Biochemist: The target is the ArnR1-like winged helix-turn-helix domain-containing protein from Vulcanisaeta, possibly just one domain of it: MYRKKPRTRVEIYADILLSLDKMGSCDKLSRLAMMVGVPYDRLIRYLNELKNLGLIRWEPYSGVYLTRKGLETLINAQSNRDNLVLILTEISQSVKTVT

The starting minibinder is: MDEVVKKLAKRLIEVSKENFKGPFTYLVEKAAEQYVKGEITPEILARWLKHIIKFAEEEGEKFSEEQLKIMNEIIKEVA

The two are predicted to dock like this:
């Protein structure tokens, strides 16, 4: 199998949410970075963006969790990565247009 | 395991429809329906139910005793 093409931002969001679903919660961000396949510093930026979208909670001593909105997004996508990317694209665009 | 979990999921849908619906009751019903339709695996269903129970407890939404019993039975059966 050849290597996959570089992922878009929204594809990386999807992979993070899918990883958090499997883990339940994550208090070791280095493990999350490894599972998603992104450098730690980039993971930090993606997590802040997902937090701003309301899809995760990130607390310094409690770790990273899905919110109700994050879980609902996964359920609506049936944990299908392509469906999740489509839904996340719409969520990302909707939040950006709200002032 | 498939038949046991499927029977439990069908009952969970029925019980969820009969109770007052909050946002987490809706998520339970939807997850169980997706499993019965063959759209997700038993492992995914069980994992989502664990999340839903934890989130509902944090936000103060109560499930009926029957709903919670069935959800826990599914989680145990898949474990």
């Amino acid at each position: 199998m050849y290597r996959k093409k570089p992922r878009t931002r929204v594809e990386i969001y999807a992979d993070i949410l899918l990883s958090l679903d499997k883990m339940g919660s994550c208090d070791k961000l280095s493990r999350l970075a490894m599972m998603v396949g992104v450098p730690y510093d980039r993971l930090i930026r993606y997590l802040n963006e997902l937090k701003n979208l309301g899809l995760i909670r990130w607390e310094p001593y409690s770790g990273v969790y899905l919110t109700r909105k994050g879980l609902e997004t996964l359920i609506n996508a049936q944990s299908n990565r392509d469906n999740l990317v489509l839904i996340l694209t719409e969520i990302s665009q909707s939040v950006k247009t709200v002032t | 395991m498939d038949e046991v979990v499927k029977k439990l999921a069908k009952r969970l849908i029925e019980v969820s429809k009969e109770n007052f619906k909050g946002p987490f009751t809706y998520l339970v019903e939807k997850a169980a329906e997706q499993y019965v339709k063959g759209e997700i695996t038993p492992e995914i269903l069980a994992r989502w139910l664990k999340h839903i129970i934890k989130f509902a407890e944090e936000e103060g939404e109560k499930f009926s005793e029957e709903q919670l019993k069935i959800m826990n039975e599914i989680i145990k059966e898949v474990a």

Structural biologist: Every structure and binding outcome here is a computational prediction, and none is an assay measurement.

Biochemist: The first trial is F55L, in the binder's third helix. What happens?

Structural biologist: Predicted affinity rises sharply. The phenylalanine lies against the target's L66, T67 and L71, whereas leucine only grazes those residues and R68. Lighter contact giving a better result suggests that the rigid ring fits this spot awkwardly and a smaller aliphatic side chain is easier to accommodate. F55L becomes part of the parent sequence.

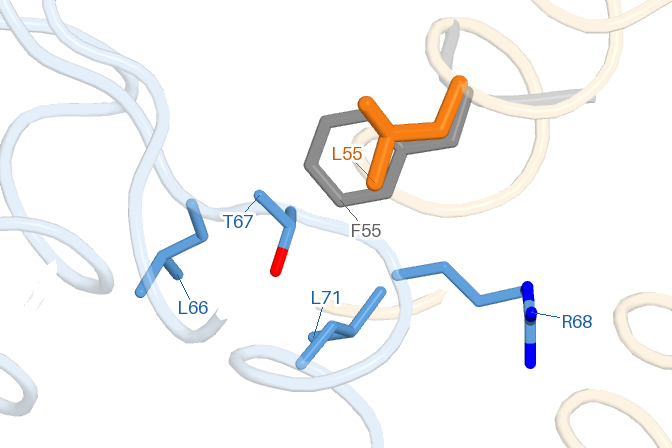
F55L beside target L66, T67, R68 and L71, with the old side chain in gray, the new one in orange and target residues in blue. Throughout, dashed lines are the polar contacts of just the one model drawn; the text goes by what most predictions agree on, which may be fewer bonds.

Biochemist: What about L55M at the same position?

Structural biologist: Computed binding holds about level. Methionine turns leucine's glancing contacts into firmer packing with target L66, T67 and L71, the same partners phenylalanine has. Since methionine is flexible and does about as well as leucine, I infer that shape matters more here than the amount of contact. The parent sequence keeps leucine.

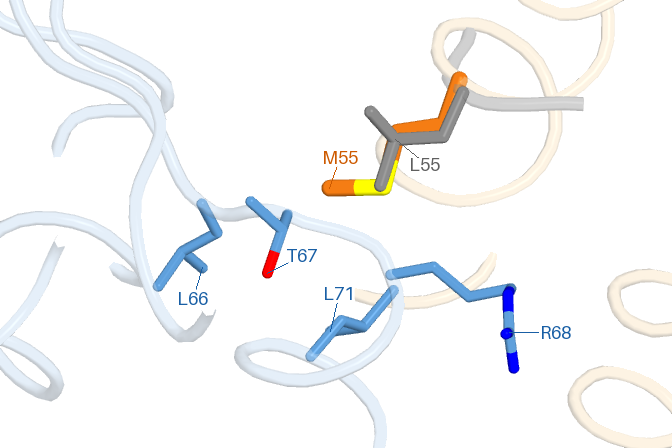
L55M with target L66, T67, R68 and L71.

Biochemist: How does I44T fare, earlier in the third helix?

Structural biologist: The modelled interaction gets stronger. Isoleucine just brushes S79 in a target loop, and the smaller, polar threonine has no lasting contact with the target. The binder's W48 also loses its packing with target L74. These contacts don't explain the gain, but I44T is carried forward.

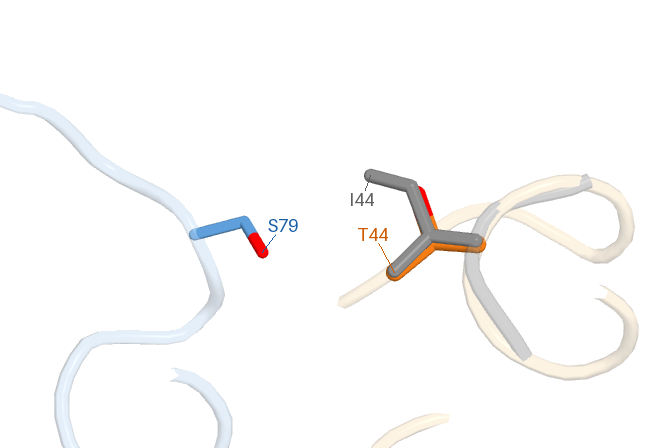
I44T near target S79.

Biochemist: And M1S, in the loop at the binder's N-terminus?

Structural biologist: Computed binding goes up. Neither methionine nor serine makes steady contact with the target, and the one difference at the interface is that binder H51 stops packing against target D21. Again the contacts offer no clear reason. M1S joins the parent sequence.

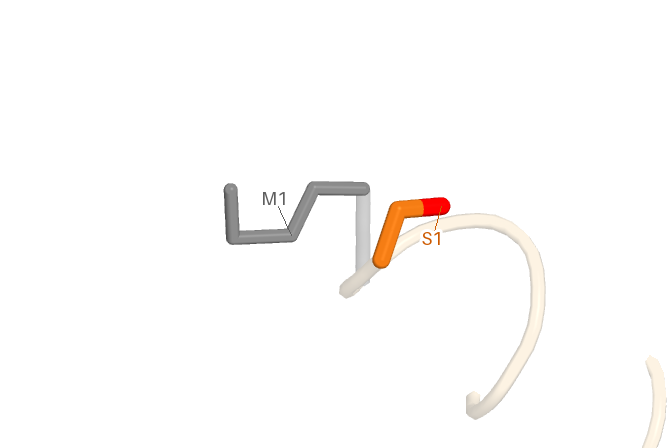
M1S, with no target residue close enough to be drawn.

Biochemist: What does E58D do in the third helix?

Structural biologist: Predicted affinity is essentially unchanged. Glutamate skims R57 and Y65 on the target's strands. Aspartate keeps the negative charge but is a carbon shorter and falls out of contact. Those faint contacts apparently contribute little, and E58 stays.

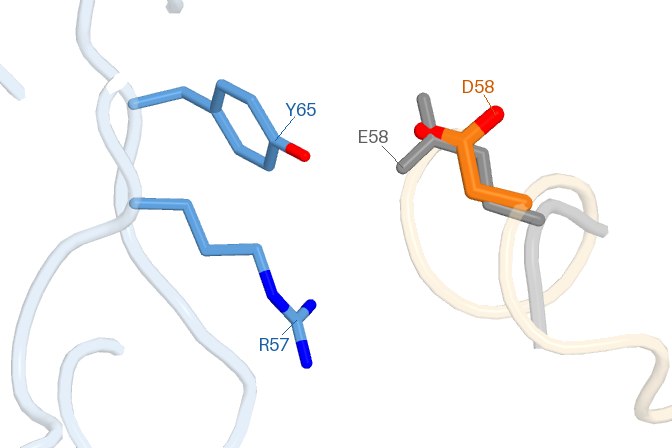
E58D near target R57 and Y65.

Biochemist: The next trial is F24G, in the binder's second helix. What is the result?

Structural biologist: The modelled interaction gets weaker. The phenylalanine rests against target R68, whose long side chain and flat guanidinium group make good partners for an aromatic ring. Glycine leaves only a trace of that contact, and binder L55 loses its packing with target Y65. The missing ring is a likely cause, though glycine may also loosen the helix. F24 is retained.

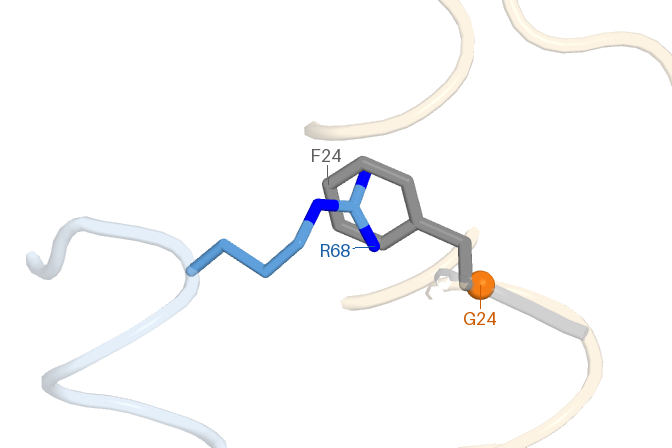
F24G beside target R68.

Biochemist: What comes of E39N, in the loop between the second and third helices?

Structural biologist: There is no real change in computed binding. Glutamate hydrogen bonds to target Q78, while the shorter, neutral asparagine simply leans against it. Binder Q34 picks up packing with Q78, but binder K30 loses contact with target I75, as does L55 with target L71. Either the hydrogen bond is worth little or the changes offset each other. The parent sequence stays as it is.

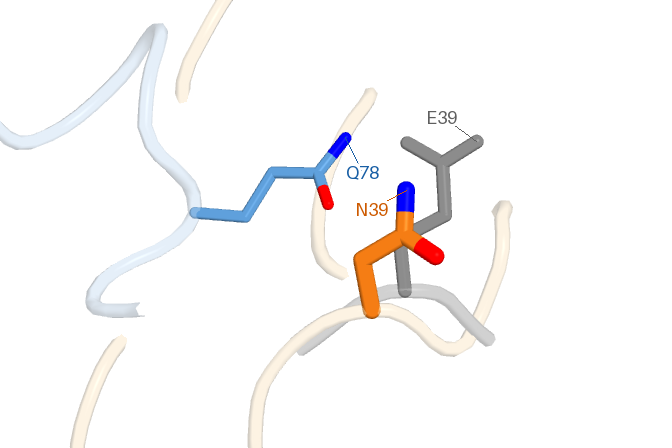
E39N beside target Q78.

Biochemist: How about H51L+L55F, both in the third helix?

Structural biologist: Predicted affinity falls steeply. Histidine hydrogen bonds to the side chain and backbone of target D21 and rests against target L71. Leucine keeps the L71 contact, but its side chain cannot hydrogen bond. At position 55, phenylalanine exchanges leucine's contacts with target Y65 and L71 for T67, R68 and L71.

The effects spread, too. Binder P23, K30 and W48 lose their links to target R68, N76 and Q78, respectively. In return, binder Q34 meets Q78, R47 bonds to the D21 backbone, and E59 forms a salt bridge with R68. The lost histidine bonds are a plausible cost, but phenylalanine has already compared poorly with leucine, so I cannot assign the drop to H51L alone. Neither mutation is kept.

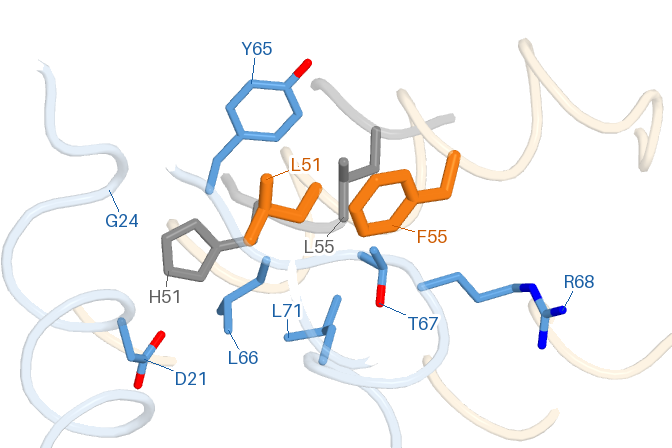
H51L+L55F with target D21, G24, Y65, L66, T67, R68 and L71.

Biochemist: What follows from Y35M in the second helix?

Structural biologist: The modelled interaction stays about as strong. Neither the aromatic tyrosine nor the flexible methionine engages the target consistently, so the position seems to matter little for recognition. Binder K30 loses its packing with target I75 at no evident cost. Y35 remains.

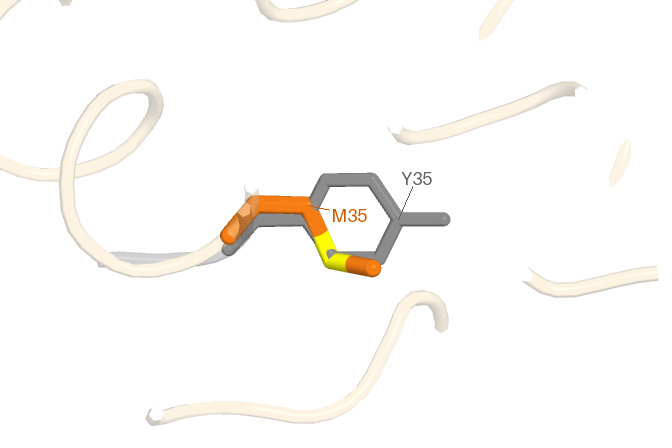
Y35M, with no target residue near enough to show.

Biochemist: And R47E, a charge reversal in the third helix?

Structural biologist: Computed binding goes down a long way. Arginine lies against target D21 and forms a salt bridge with it. With glutamate, the prediction cannot place the binder reliably, so there are no new contacts I would trust. Putting a negative charge near an aspartate plausibly replaces attraction with repulsion. The parent sequence keeps R47.

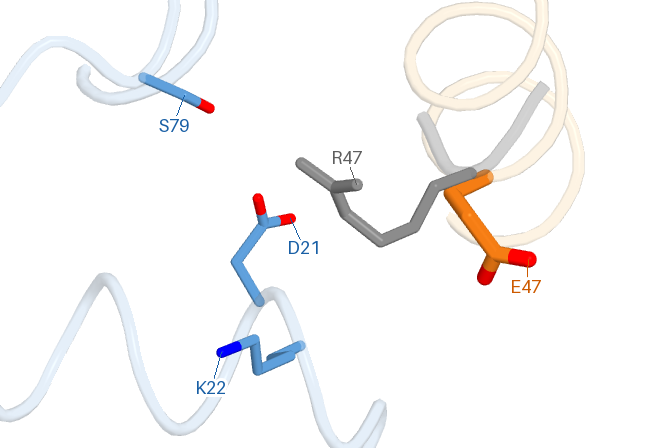
R47E with target D21, K22 and S79.

Biochemist: What is the effect of E59L, farther along that helix?

Structural biologist: Predicted affinity falls. Glutamate makes fleeting contact with target R57 and R68, and leucine keeps only a light touch on R57. Binder L55 gains packing with R68, yet that does not rescue the design. A negative charge probably suits the neighborhood of these arginines even without a steady salt bridge, while leucine offers them no electrostatic attraction. E59 stays.

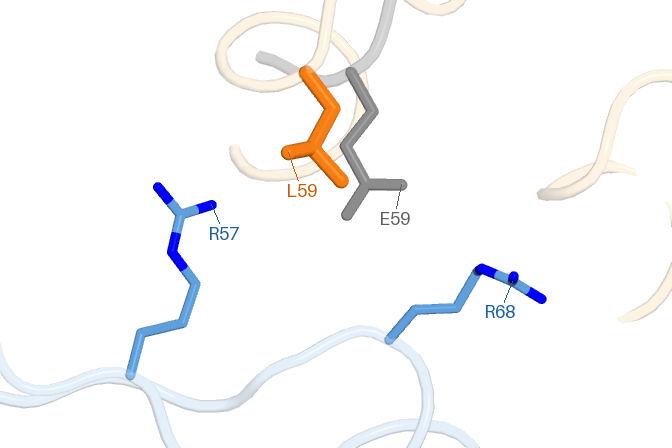
E59L near target R57 and R68.

Biochemist: How does L27V+H51T turn out, with mutations in the second and third helices?

Structural biologist: The modelled interaction gets much weaker. Leucine at 27 nestles against target E72 and I75, whereas the shorter valine contacts R68 instead. Threonine at 51 still meets target L71 but loses histidine's hydrogen bonds to D21, perhaps because its hydroxyl cannot reach. Binder I52 gains packing with L71 as L55 loses it, and binder K30 slips off I75.

Either mutation could be responsible, and valine and threonine are both less favorable in helices than leucine. Both trials that replace H51 lose its D21 bonds and fare far worse in the predictions, which is suggestive, but neither isolates it. The pair is dropped.

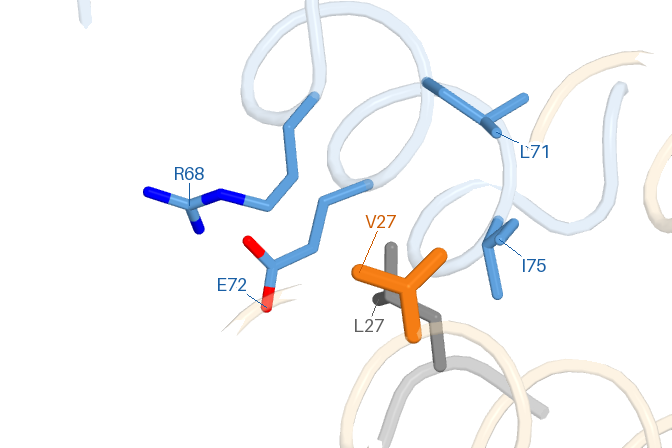
L27V with target R68, L71, E72 and I75.

Biochemist: What about Y26E+E39I, in the second helix and the loop after it?

Structural biologist: Computed binding goes up. Tyrosine at 26 only grazes target E72, and glutamate there makes no lasting contact. At 39, isoleucine replaces the hydrogen bond to target Q78 with nonpolar packing, and binder Q34 also settles against Q78.

Isoleucine might suit the aliphatic part of that glutamine. However, E39N brings similar contacts without a gain, and Y26E could act indirectly, so the credit belongs to the pair. Both mutations enter the parent sequence.

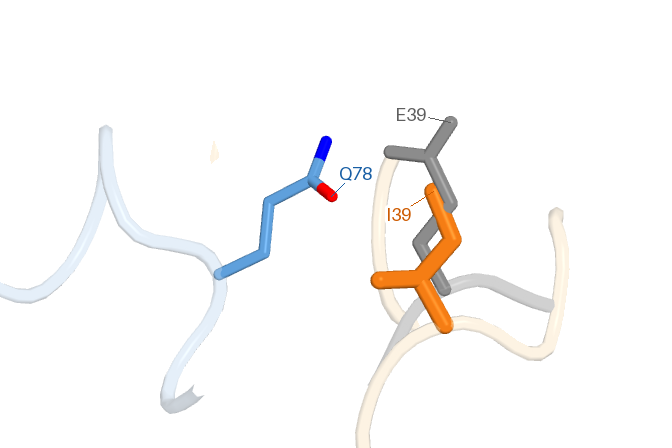
E39I beside target Q78.

Biochemist: What does I52V do in the third helix?

Structural biologist: Predicted affinity hardly moves. Isoleucine lightly touches target L71 and I75, and valine, one carbon smaller, brushes only L71. The position seems to sit at the margin of this hydrophobic patch, where a small trim is tolerated. I52 is retained.

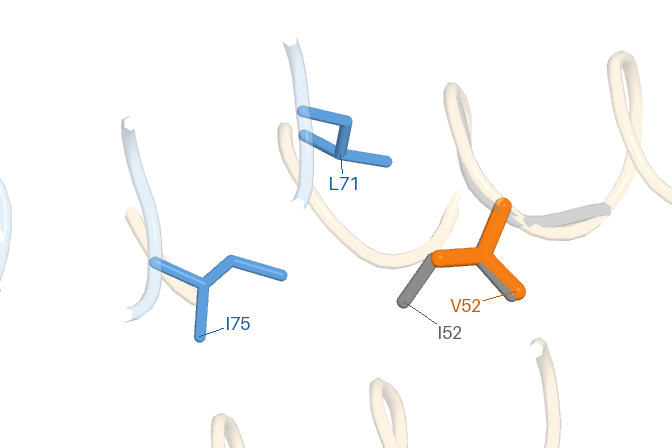
I52V near target L71 and I75.

Biochemist: And E58M, in the same helix?

Structural biologist: Computed binding stays about where it is. In the current parent sequence, E58 forms a salt bridge with target R57. Methionine gives that up and lies against target Y65 instead. One contact may compensate for the other, though the neutral result with aspartate suggests that this position simply contributes little. E58 remains.

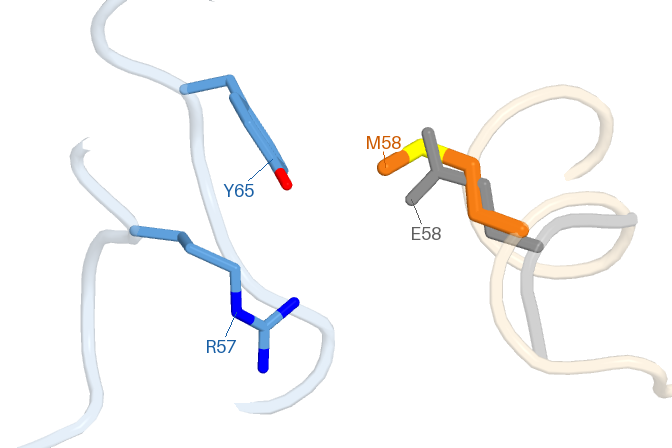
E58M with target R57 and Y65.

Biochemist: What happens with R47E on the current parent sequence?

Structural biologist: Once again, the modelled interaction gets far weaker. Arginine's packing and salt bridge with target D21 disappear, and glutamate finds no stable partner on the target. Binder H51 gains contact with target G24, while W48 loses contact with target L74. A large loss on two different parent sequences supports the inference that D21 favors a positive partner here. R47 stays.

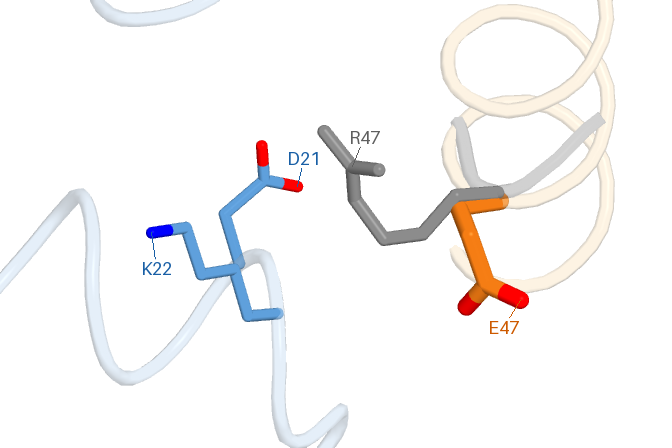
R47E with target D21 and K22.

Biochemist: Which design comes out best overall?

Structural biologist: The one carrying M1S+Y26E+E39I+I44T+F55L. Its predicted affinity is far above that of the starting design, and its interface is modelled with confidence. Its sequence is: SDEVVKKLAKRLIEVSKENFKGPFTELVEKAAEQYVKGIITPETLARWLKHIIKLAEEEGEKFSEEQLKIMNEIIKEVA

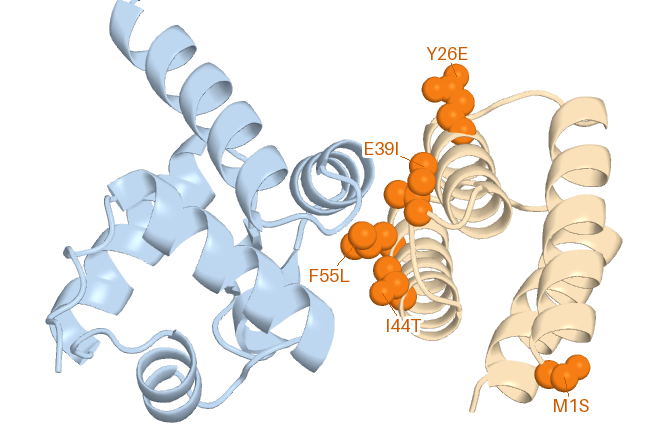
The whole final complex, with the target in pale blue, the binder in pale orange and side chains that differ from the start as orange spheres.

Biochemist: So what does this target want from a binder?

Structural biologist: The predictions favor a positive charge and hydrogen bond donors around target D21, supplied by binder R47, W48 and H51. The evidence is most direct for R47. H51 is only replaced alongside other mutations, and W48 is never varied.

They also favor hydrophobic cover for the target helix bearing L71, L74 and I75. Binder W48 spans those residues and reaches Q78 and S79, L27 meets E72 and I75, and position 55 does best with leucine or methionine beside L71. Target R68 is covered by binder P23 and F24, and an acidic residue at 59 is preferred near R57 and R68. Binder K30 and Q34 add hydrogen bonds to N76 and the I75 backbone, though their importance is untested.

Binder positions 35, 52 and 58 tolerate the substitutions tried. S1, T44 and the E26 and I39 pair improve computed binding for reasons the contacts leave unclear. The predictions argue against glutamate at 47, phenylalanine at 55, glycine at 24, leucine at 59, and combinations that give up H51's hydrogen bonds to D21.